# Mutating a minibinder against a GFA family protein

The target is a GFA family protein from Marivivens: MIEGQCLCGEVKFRFDGTPEYIAECNCGACRRYATLWAYGDHDTIEIEHGEMVVYFRNDKMLGFYSCAKCGCTTHWDGAEPGYRGRRAVNMRLAEPEDIKDIRIRHFDGRDTWTYLD

The starting binder is: GLEERLEAAARRILERARERARRQLEGPVLERITNMLPMALEDAERDIRRKASPEIVEQARLRAEYILENLPDVVEAGRQ

Predicted starting complex, target first:
């Protein structure tokens, strides 16, 4: 179990177990939000939150959610039918001690859609 | 068993989608799209191992079709 929260505490998440890796993606959205993604679904990831701001790119595959109060980007949810039920949490919001031993993979979401390592 | 049959079904769907992409696309676009499809397979296999359900195979099919039907936006999303 790994827990995290946004800066103001209005968004809290729990990740069931420990992910095999967390992903640092270089696409335009992820590099600007500066996120580390642990992927899952609504069974492995539980989120309690207040008001959120959501951003959708033109492909509308994912909705990127940020706390409306403090602006932390906390998770994405799949928005199109093929991604429905998929989600990821931003492990930058977990305690550093809880994630320090988890492998970080670098994902090229900008161009090739492949892991670089 | 059921798990193995579902994984085989998802694999067939995604390999057919990759073959369709190879016939239609070239260069960096082909590279990106043909990499998105095996990633979807890995997701489906992981989900099936957690809960073997035919719905997961249908989700893989819908994902593959969405990617192929929305190519300009899917390619451009990497820069948005």

All structures and outcomes here are computed predictions, so experiments might show something different.

1. Would you expect Glu31Arg in the binder to destabilise the complex? No, the complex is predicted to be stabilised. This helix 2 position rests against target Thr112 with either side chain, so its own contacts do not explain the gain. Elsewhere, binder Met36 picks up target Met61, while binder Arg50 leaves target Thr44 and binder Arg63 loses a hydrogen bond to the backbone of target Gly82. The mutation is carried forward.

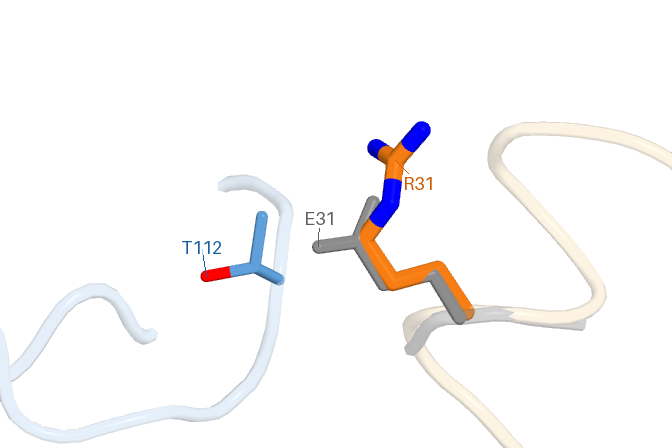
Glu31Arg beside target Thr112, with the old side chain in gray, the new one in orange and the target's residues in blue. Each close-up shows one of several predicted models, with close polar atoms joined by dashes; some don't hold up in repeat predictions, and the text doesn't count them.

2. True or false: Met36Leu makes this a weaker binder? True, it is predicted to be much weaker than the best design so far. On helix 2, methionine touches both Met61 and Trp113 of the target, whereas the shorter, branched leucine reaches only Trp113. Binder Met39 also loses that tryptophan, although binder Val74 gains it, and binder Arg32 drops its hydrogen bond to target Gly109. Leucine may unsettle the whole patch, and Met36 stays.

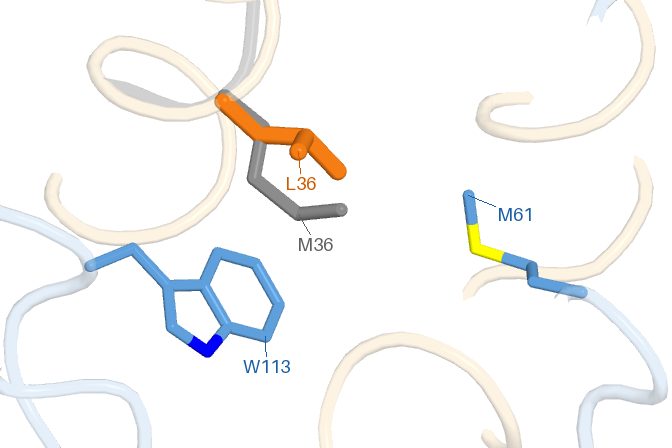
Met36Leu with target Met61 and Trp113.

3. Suppose Arg32Met were introduced: what would happen to binding? It is predicted to weaken sharply. From helix 2, the arginine hydrogen-bonds to the backbone of target Gly109, Arg110 and Asp111 and leans on Asp111 and Trp113. Methionine cannot donate such bonds, which may be why the variant has no dependable modelled placement on the target. Arg32 is kept.

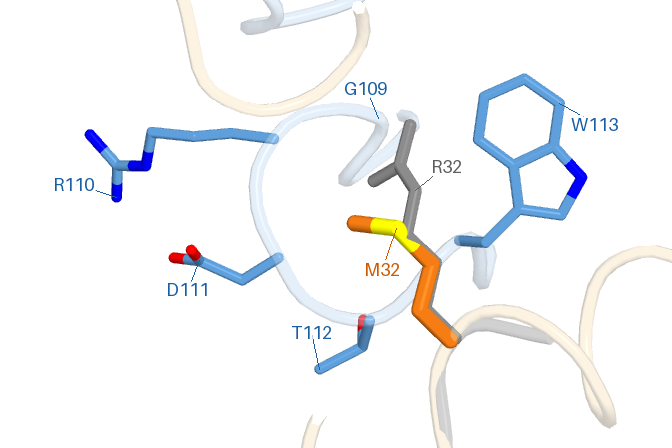
Arg32Met beside the target stretch from Gly109 to Trp113.

4. Can you identify the impact of Met39Lys on binding strength? Predicted strength falls steeply. This helix 2 methionine lies among three aromatic target residues, Phe107, Trp113 and Tyr115. Where the variant would sit is uncertain, but pushing a charged amine into that largely nonpolar patch is probably costly. The mutation is dropped.

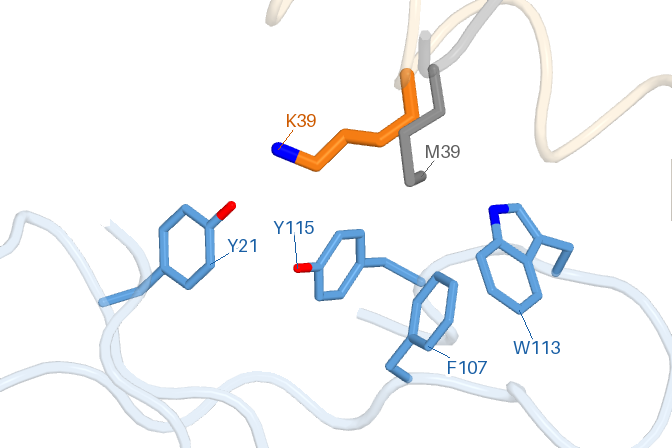
Met39Lys overlaid on the earlier design's pose, with target Tyr21, Phe107, Trp113 and Tyr115.

5. What is your verdict on Asp73Thr? Detrimental, according to the prediction. The aspartate on helix 3 touches target loop residues Asn58 and Asp59, and threonine retains only Asp59. The branched side chain may fit this loop less well, and a new backbone hydrogen bond between binder Gln80 and target Ala29 apparently fails to compensate. Asp73 remains.

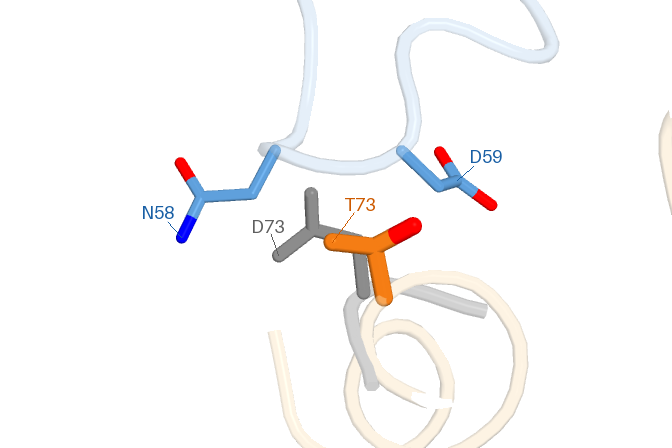
Asp73Thr with target Asn58 and Asp59.

6. Would you call Gln59Met + Ala77Ser a gain or a loss for binding? A predicted gain. Both positions are on helix 3. Glutamine only grazes target Pro81, Gly82 and Arg84, while methionine settles against all three. Serine keeps alanine's backbone hydrogen bond to target Arg57 and turns a simple contact with target Asp59 into a hydrogen bond. Either change could help, and this step cannot separate them. Both join Arg31 in the best design so far.

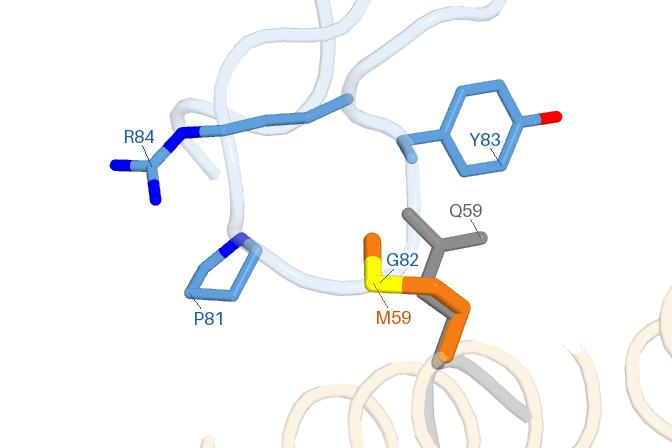
Gln59Met with target Pro81, Gly82, Tyr83 and Arg84.

7. Would you expect Met39Tyr + Arg63Ala to destabilise the complex? Yes, the predicted destabilisation is large, and no reliable arrangement of the partners emerges. The first mutation brings a bulkier side chain to target Phe107, Trp113 and Tyr115. The second removes a helix 3 arginine that lies against target Gly82 and Tyr83, though near the like charge of Arg86. Crowding or lost packing could be responsible, and neither mutation is adopted.

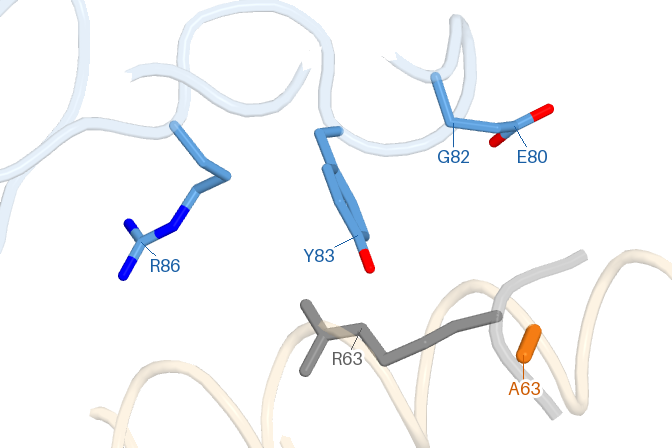
Arg63Ala with target Glu80, Gly82, Tyr83 and Arg86.

8. True or false: Arg46Lys weakens binding? False, predicted binding barely shifts. The arginine on helix 2 sits close to target Arg86, another positive charge, while lysine makes no lasting contact with the target. Leaving that pairing brings no clear benefit, which suggests that it costs little. The design keeps Arg46.

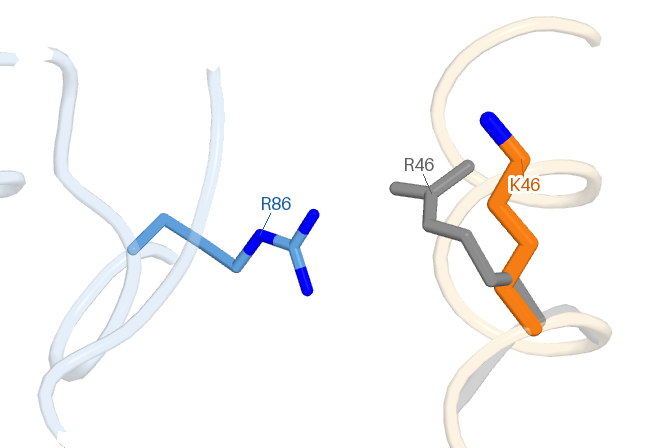
Arg46Lys with target Arg86.

9. Suppose we introduce Arg32Lys: what becomes of binding? It is predicted to weaken. Lysine preserves the positive charge and the contact with target Trp113, but the hydrogen bonds to the backbone of target Gly109, Arg110 and Asp111 disappear. Charge alone seems insufficient: arginine's broad guanidinium group can reach several backbone oxygens in a way that a compact amine may not. Binder Ser77 gains packing against target Asp59, but the mutation is set aside.

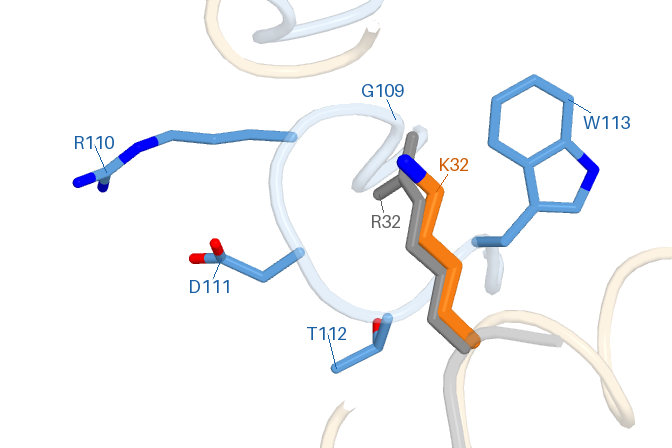
Arg32Lys with target Gly109, Arg110, Asp111, Thr112 and Trp113.

10. What impact does Leu62Ala + Arg79Tyr have on binding strength? The computed strength decreases greatly, and the binder's position becomes uncertain. In the best design so far, these helix 3 residues have modest roles: Leu62 rests on target Pro81, and Arg79 just brushes target Gly28. Alanine offers less nonpolar surface, and tyrosine replaces a flexible, charged side chain with a ring, but the blame cannot be divided. Both are discarded.

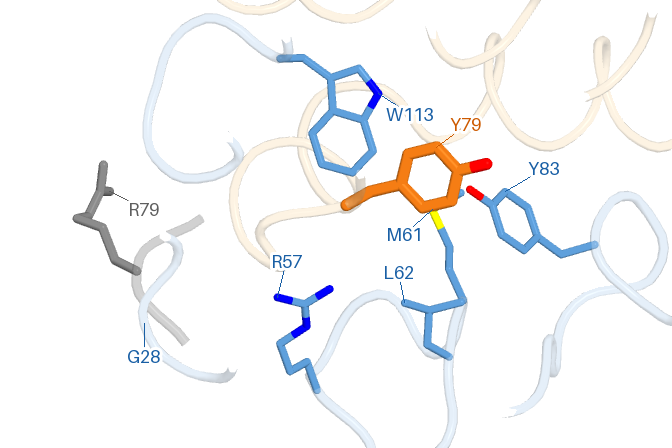
Arg79Tyr overlaid on the earlier design's pose, with target Gly28, Arg57, Met61, Leu62, Tyr83 and Trp113.

11. Your verdict on Gly78Ala? Strongly detrimental in the prediction. Near the end of helix 3, this glycine forms a hydrogen bond from its own backbone to that of target Gly28. So close an approach may leave no room for even a methyl group, although there is no trustworthy model of the variant complex to confirm a clash. Gly78 stays.

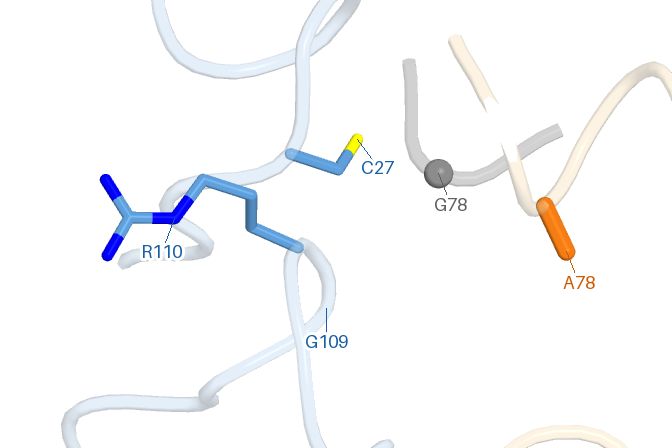
Gly78Ala with target Cys27, Gly109 and Arg110.

12. In your view, is Arg32Leu + Met59Thr a gain or a loss? A heavy predicted loss, with no well-defined binding position. Leucine cannot reproduce arginine's hydrogen bonds to the target backbone at Gly109 to Asp111, and threonine has less reach than methionine toward target Pro81, Gly82 and Arg84. Steps 3 and 9 make the loss of binder Arg32 the likelier cause, without clearing threonine. Neither is retained.

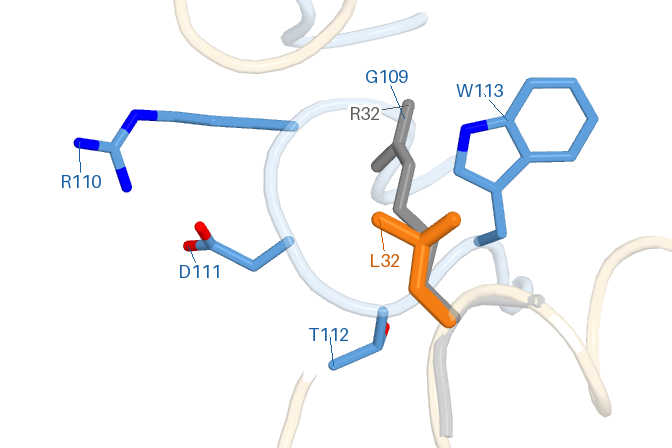
Arg32Leu beside target residues Gly109 through Trp113.

13. Would you expect Arg32His to destabilise the complex? Yes, the modelled complex is greatly destabilised, and its geometry is left in doubt. Histidine can form hydrogen bonds, but it is shorter than arginine and mostly uncharged at neutral pH. It probably cannot span the backbone of target Gly109, Arg110 and Asp111 while lying against Trp113. Arg32 is kept again.

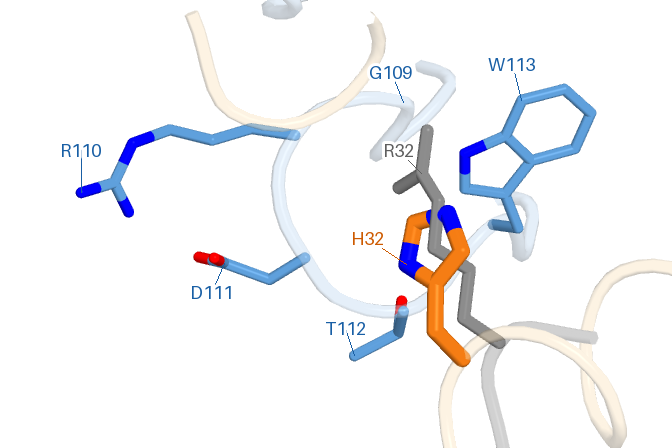
Arg32His with the target segment from Gly109 to Trp113.

14. True or false: Pro38Glu makes this a weaker binder? False, it is predicted to become a stronger one. Neither residue holds a steady contact with the target. Proline tends to disrupt helices, so replacing it may steady helix 2, though the contacts do not establish this. Elsewhere, binder Asp47 is no longer near the like charge of target Asp41, and binder Met39 loses touch with target Tyr115. Glu38 enters the best design so far.

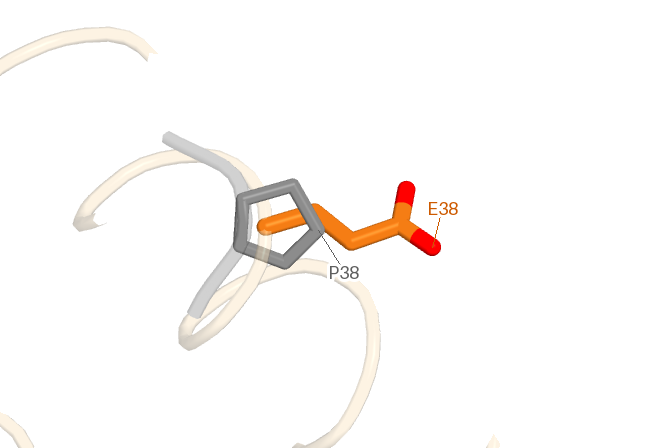
Pro38Glu, with no target residue close enough to be drawn.

15. Suppose Tyr66Gln + Asp73Leu were introduced: how would binding respond? It is expected to weaken severely, with no convincing placement of the binder. On helix 3, Tyr66 hydrogen-bonds to the backbone of target Asp59 and lies against target Asp59, Met61 and Glu80, while binder Asp73 meets target Asn58 and Asp59. Glutamine gives up the broad ring, and leucine offers a greasy side chain to polar neighbours. Either could hurt, and both are dropped.

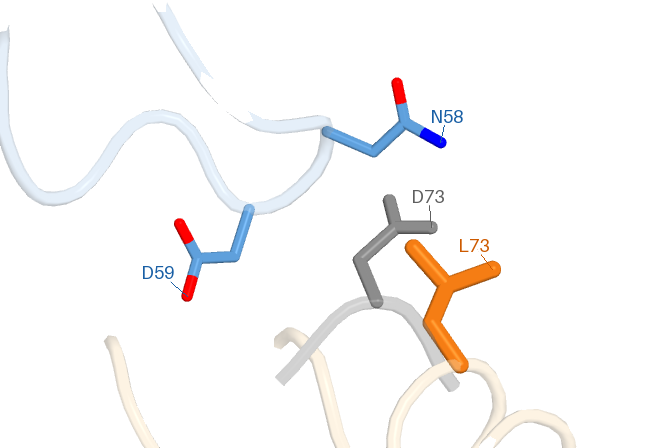
Asp73Leu overlaid on the earlier design's pose, with target Asn58 and Asp59.

16. Can you identify the effect of Arg63Tyr + Arg79Ala on binding strength? Predicted strength drops a long way. In the best design so far, binder Arg63 touches target Gly82 and Tyr83 and hydrogen-bonds to the latter. Binder Arg79 now forms a salt bridge with target Asp111 and rests against target Arg110 despite their shared charge. Alanine cannot make that bridge, and tyrosine may fit poorly, but the variant's position is too uncertain to say which matters. Both arginines stay.

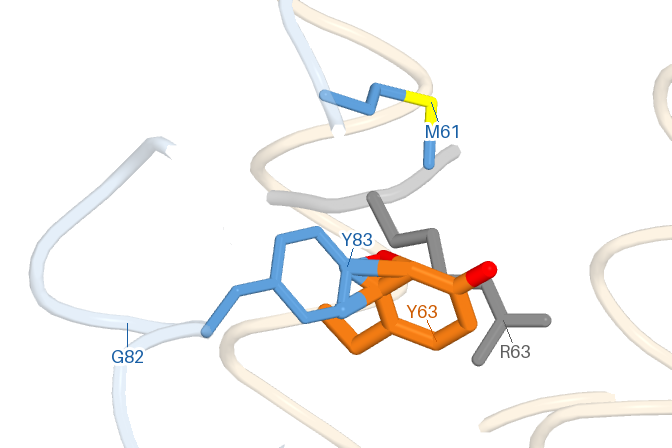
Arg63Tyr with target Met61, Gly82 and Tyr83.

17. What is the verdict on Met59Ser? Neutral, as predicted binding is about the same. Methionine's packing against target Gly82 and Arg84 gives way to a hydrogen bond from serine to the Gly82 backbone. Binder Arg32 and Ser77 gain contacts with target Thr112 and Arg57, respectively, while binder Arg63 loses its hydrogen bond to target Tyr83. These exchanges may cancel, and a large nonpolar side chain appears optional here. Met59 is retained.

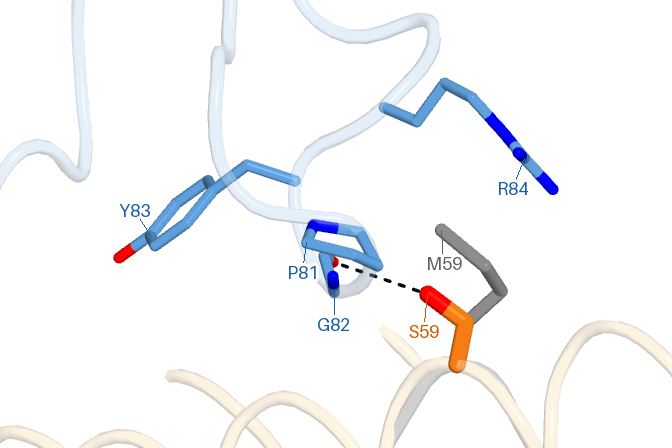
Met59Ser with target Pro81, Gly82, Tyr83 and Arg84.

18. Would you judge Arg31Lys + Met39Gln a gain or a loss? A large predicted loss, leaving the binding arrangement unresolved. Binder Arg31 only skims target Thr112, and lysine conserves its charge. Binder Met39 sits against target Phe107 and Trp113, where a polar amide may be a poor substitute. That reading agrees with step 4, although the pair does not isolate it. Neither mutation is taken up.

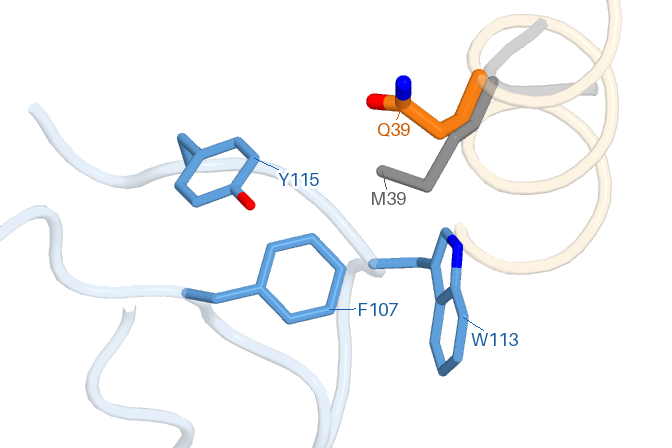
Met39Gln overlaid on the earlier design's pose, with target Phe107, Trp113 and Tyr115.

19. Would you expect Met39Tyr alone to destabilise the complex? No, predicted stability stays about the same. Tyrosine keeps target Phe107 and Trp113, adds Thr114 and Tyr115, and hydrogen-bonds to Thr114, while binder Asn35 loses its contact with that threonine. The patch seems to accept a ring without rewarding the extra contacts. This points toward Arg63Ala as the trouble in step 7, although that variant still had Pro38. Met39 stays.

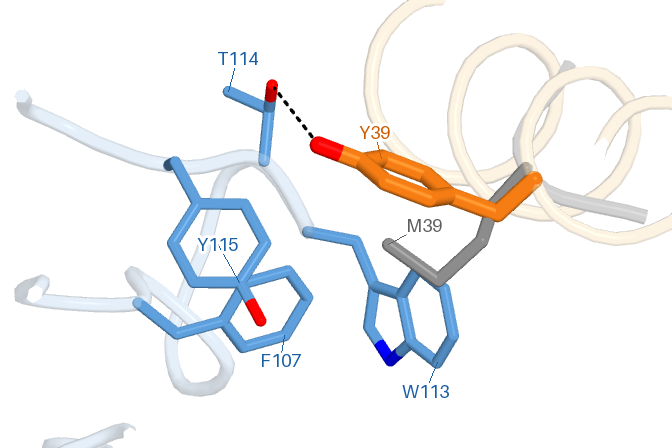
Met39Tyr with target Phe107, Trp113, Thr114 and Tyr115.

The best design overall carries Glu31Arg + Pro38Glu + Gln59Met + Ala77Ser and is predicted to bind far better than the starting binder: GLEERLEAAARRILERARERARRQLEGPVLRRITNMLEMALEDAERDIRRKASPEIVEMARLRAEYILENLPDVVESGRQ

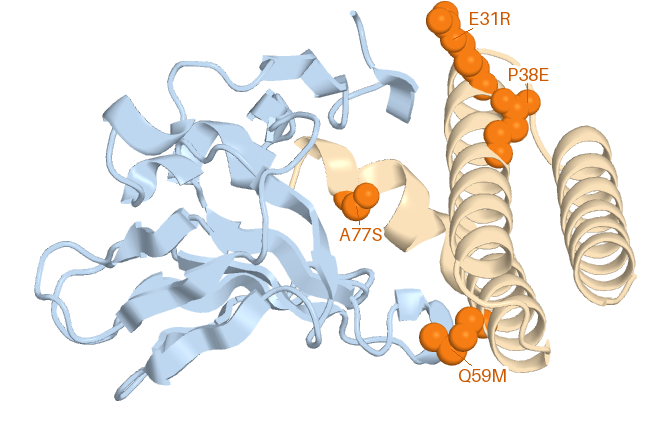
The final complex, with the target in pale blue, the binder in pale orange and the side chains that differ from the start as orange spheres.

What, then, does this target want from a binder? On helix 2, the predictions favor arginine at position 32, hydrogen-bonded to the target backbone from Gly109 to Asp111. Lysine does worse there, and methionine and histidine much worse. Around target Trp113, they favor methionine over leucine at binder position 36, and a large, mostly nonpolar side chain at 39, either methionine or tyrosine. Lysine at 39 is best avoided, and probably glutamine too. They also prefer arginine to glutamate at 31 and glutamate to proline at 38, so positions with little or no target contact deserve attention.

On helix 3, the predictions favor glycine at 78, where the two backbones meet, and aspartate over threonine at 73. Binder position 59 accepts methionine or serine, while serine at 77 is supported only as part of a pair. Binder Leu62, Arg63, Tyr66 and Arg79 are prudent to keep, although each is changed only alongside another mutation. Above all, the predictions favor preserving the hydrogen bonds to the target's backbone, covering its aromatic patch with largely nonpolar side chains, and adding no bulk at binder Gly78.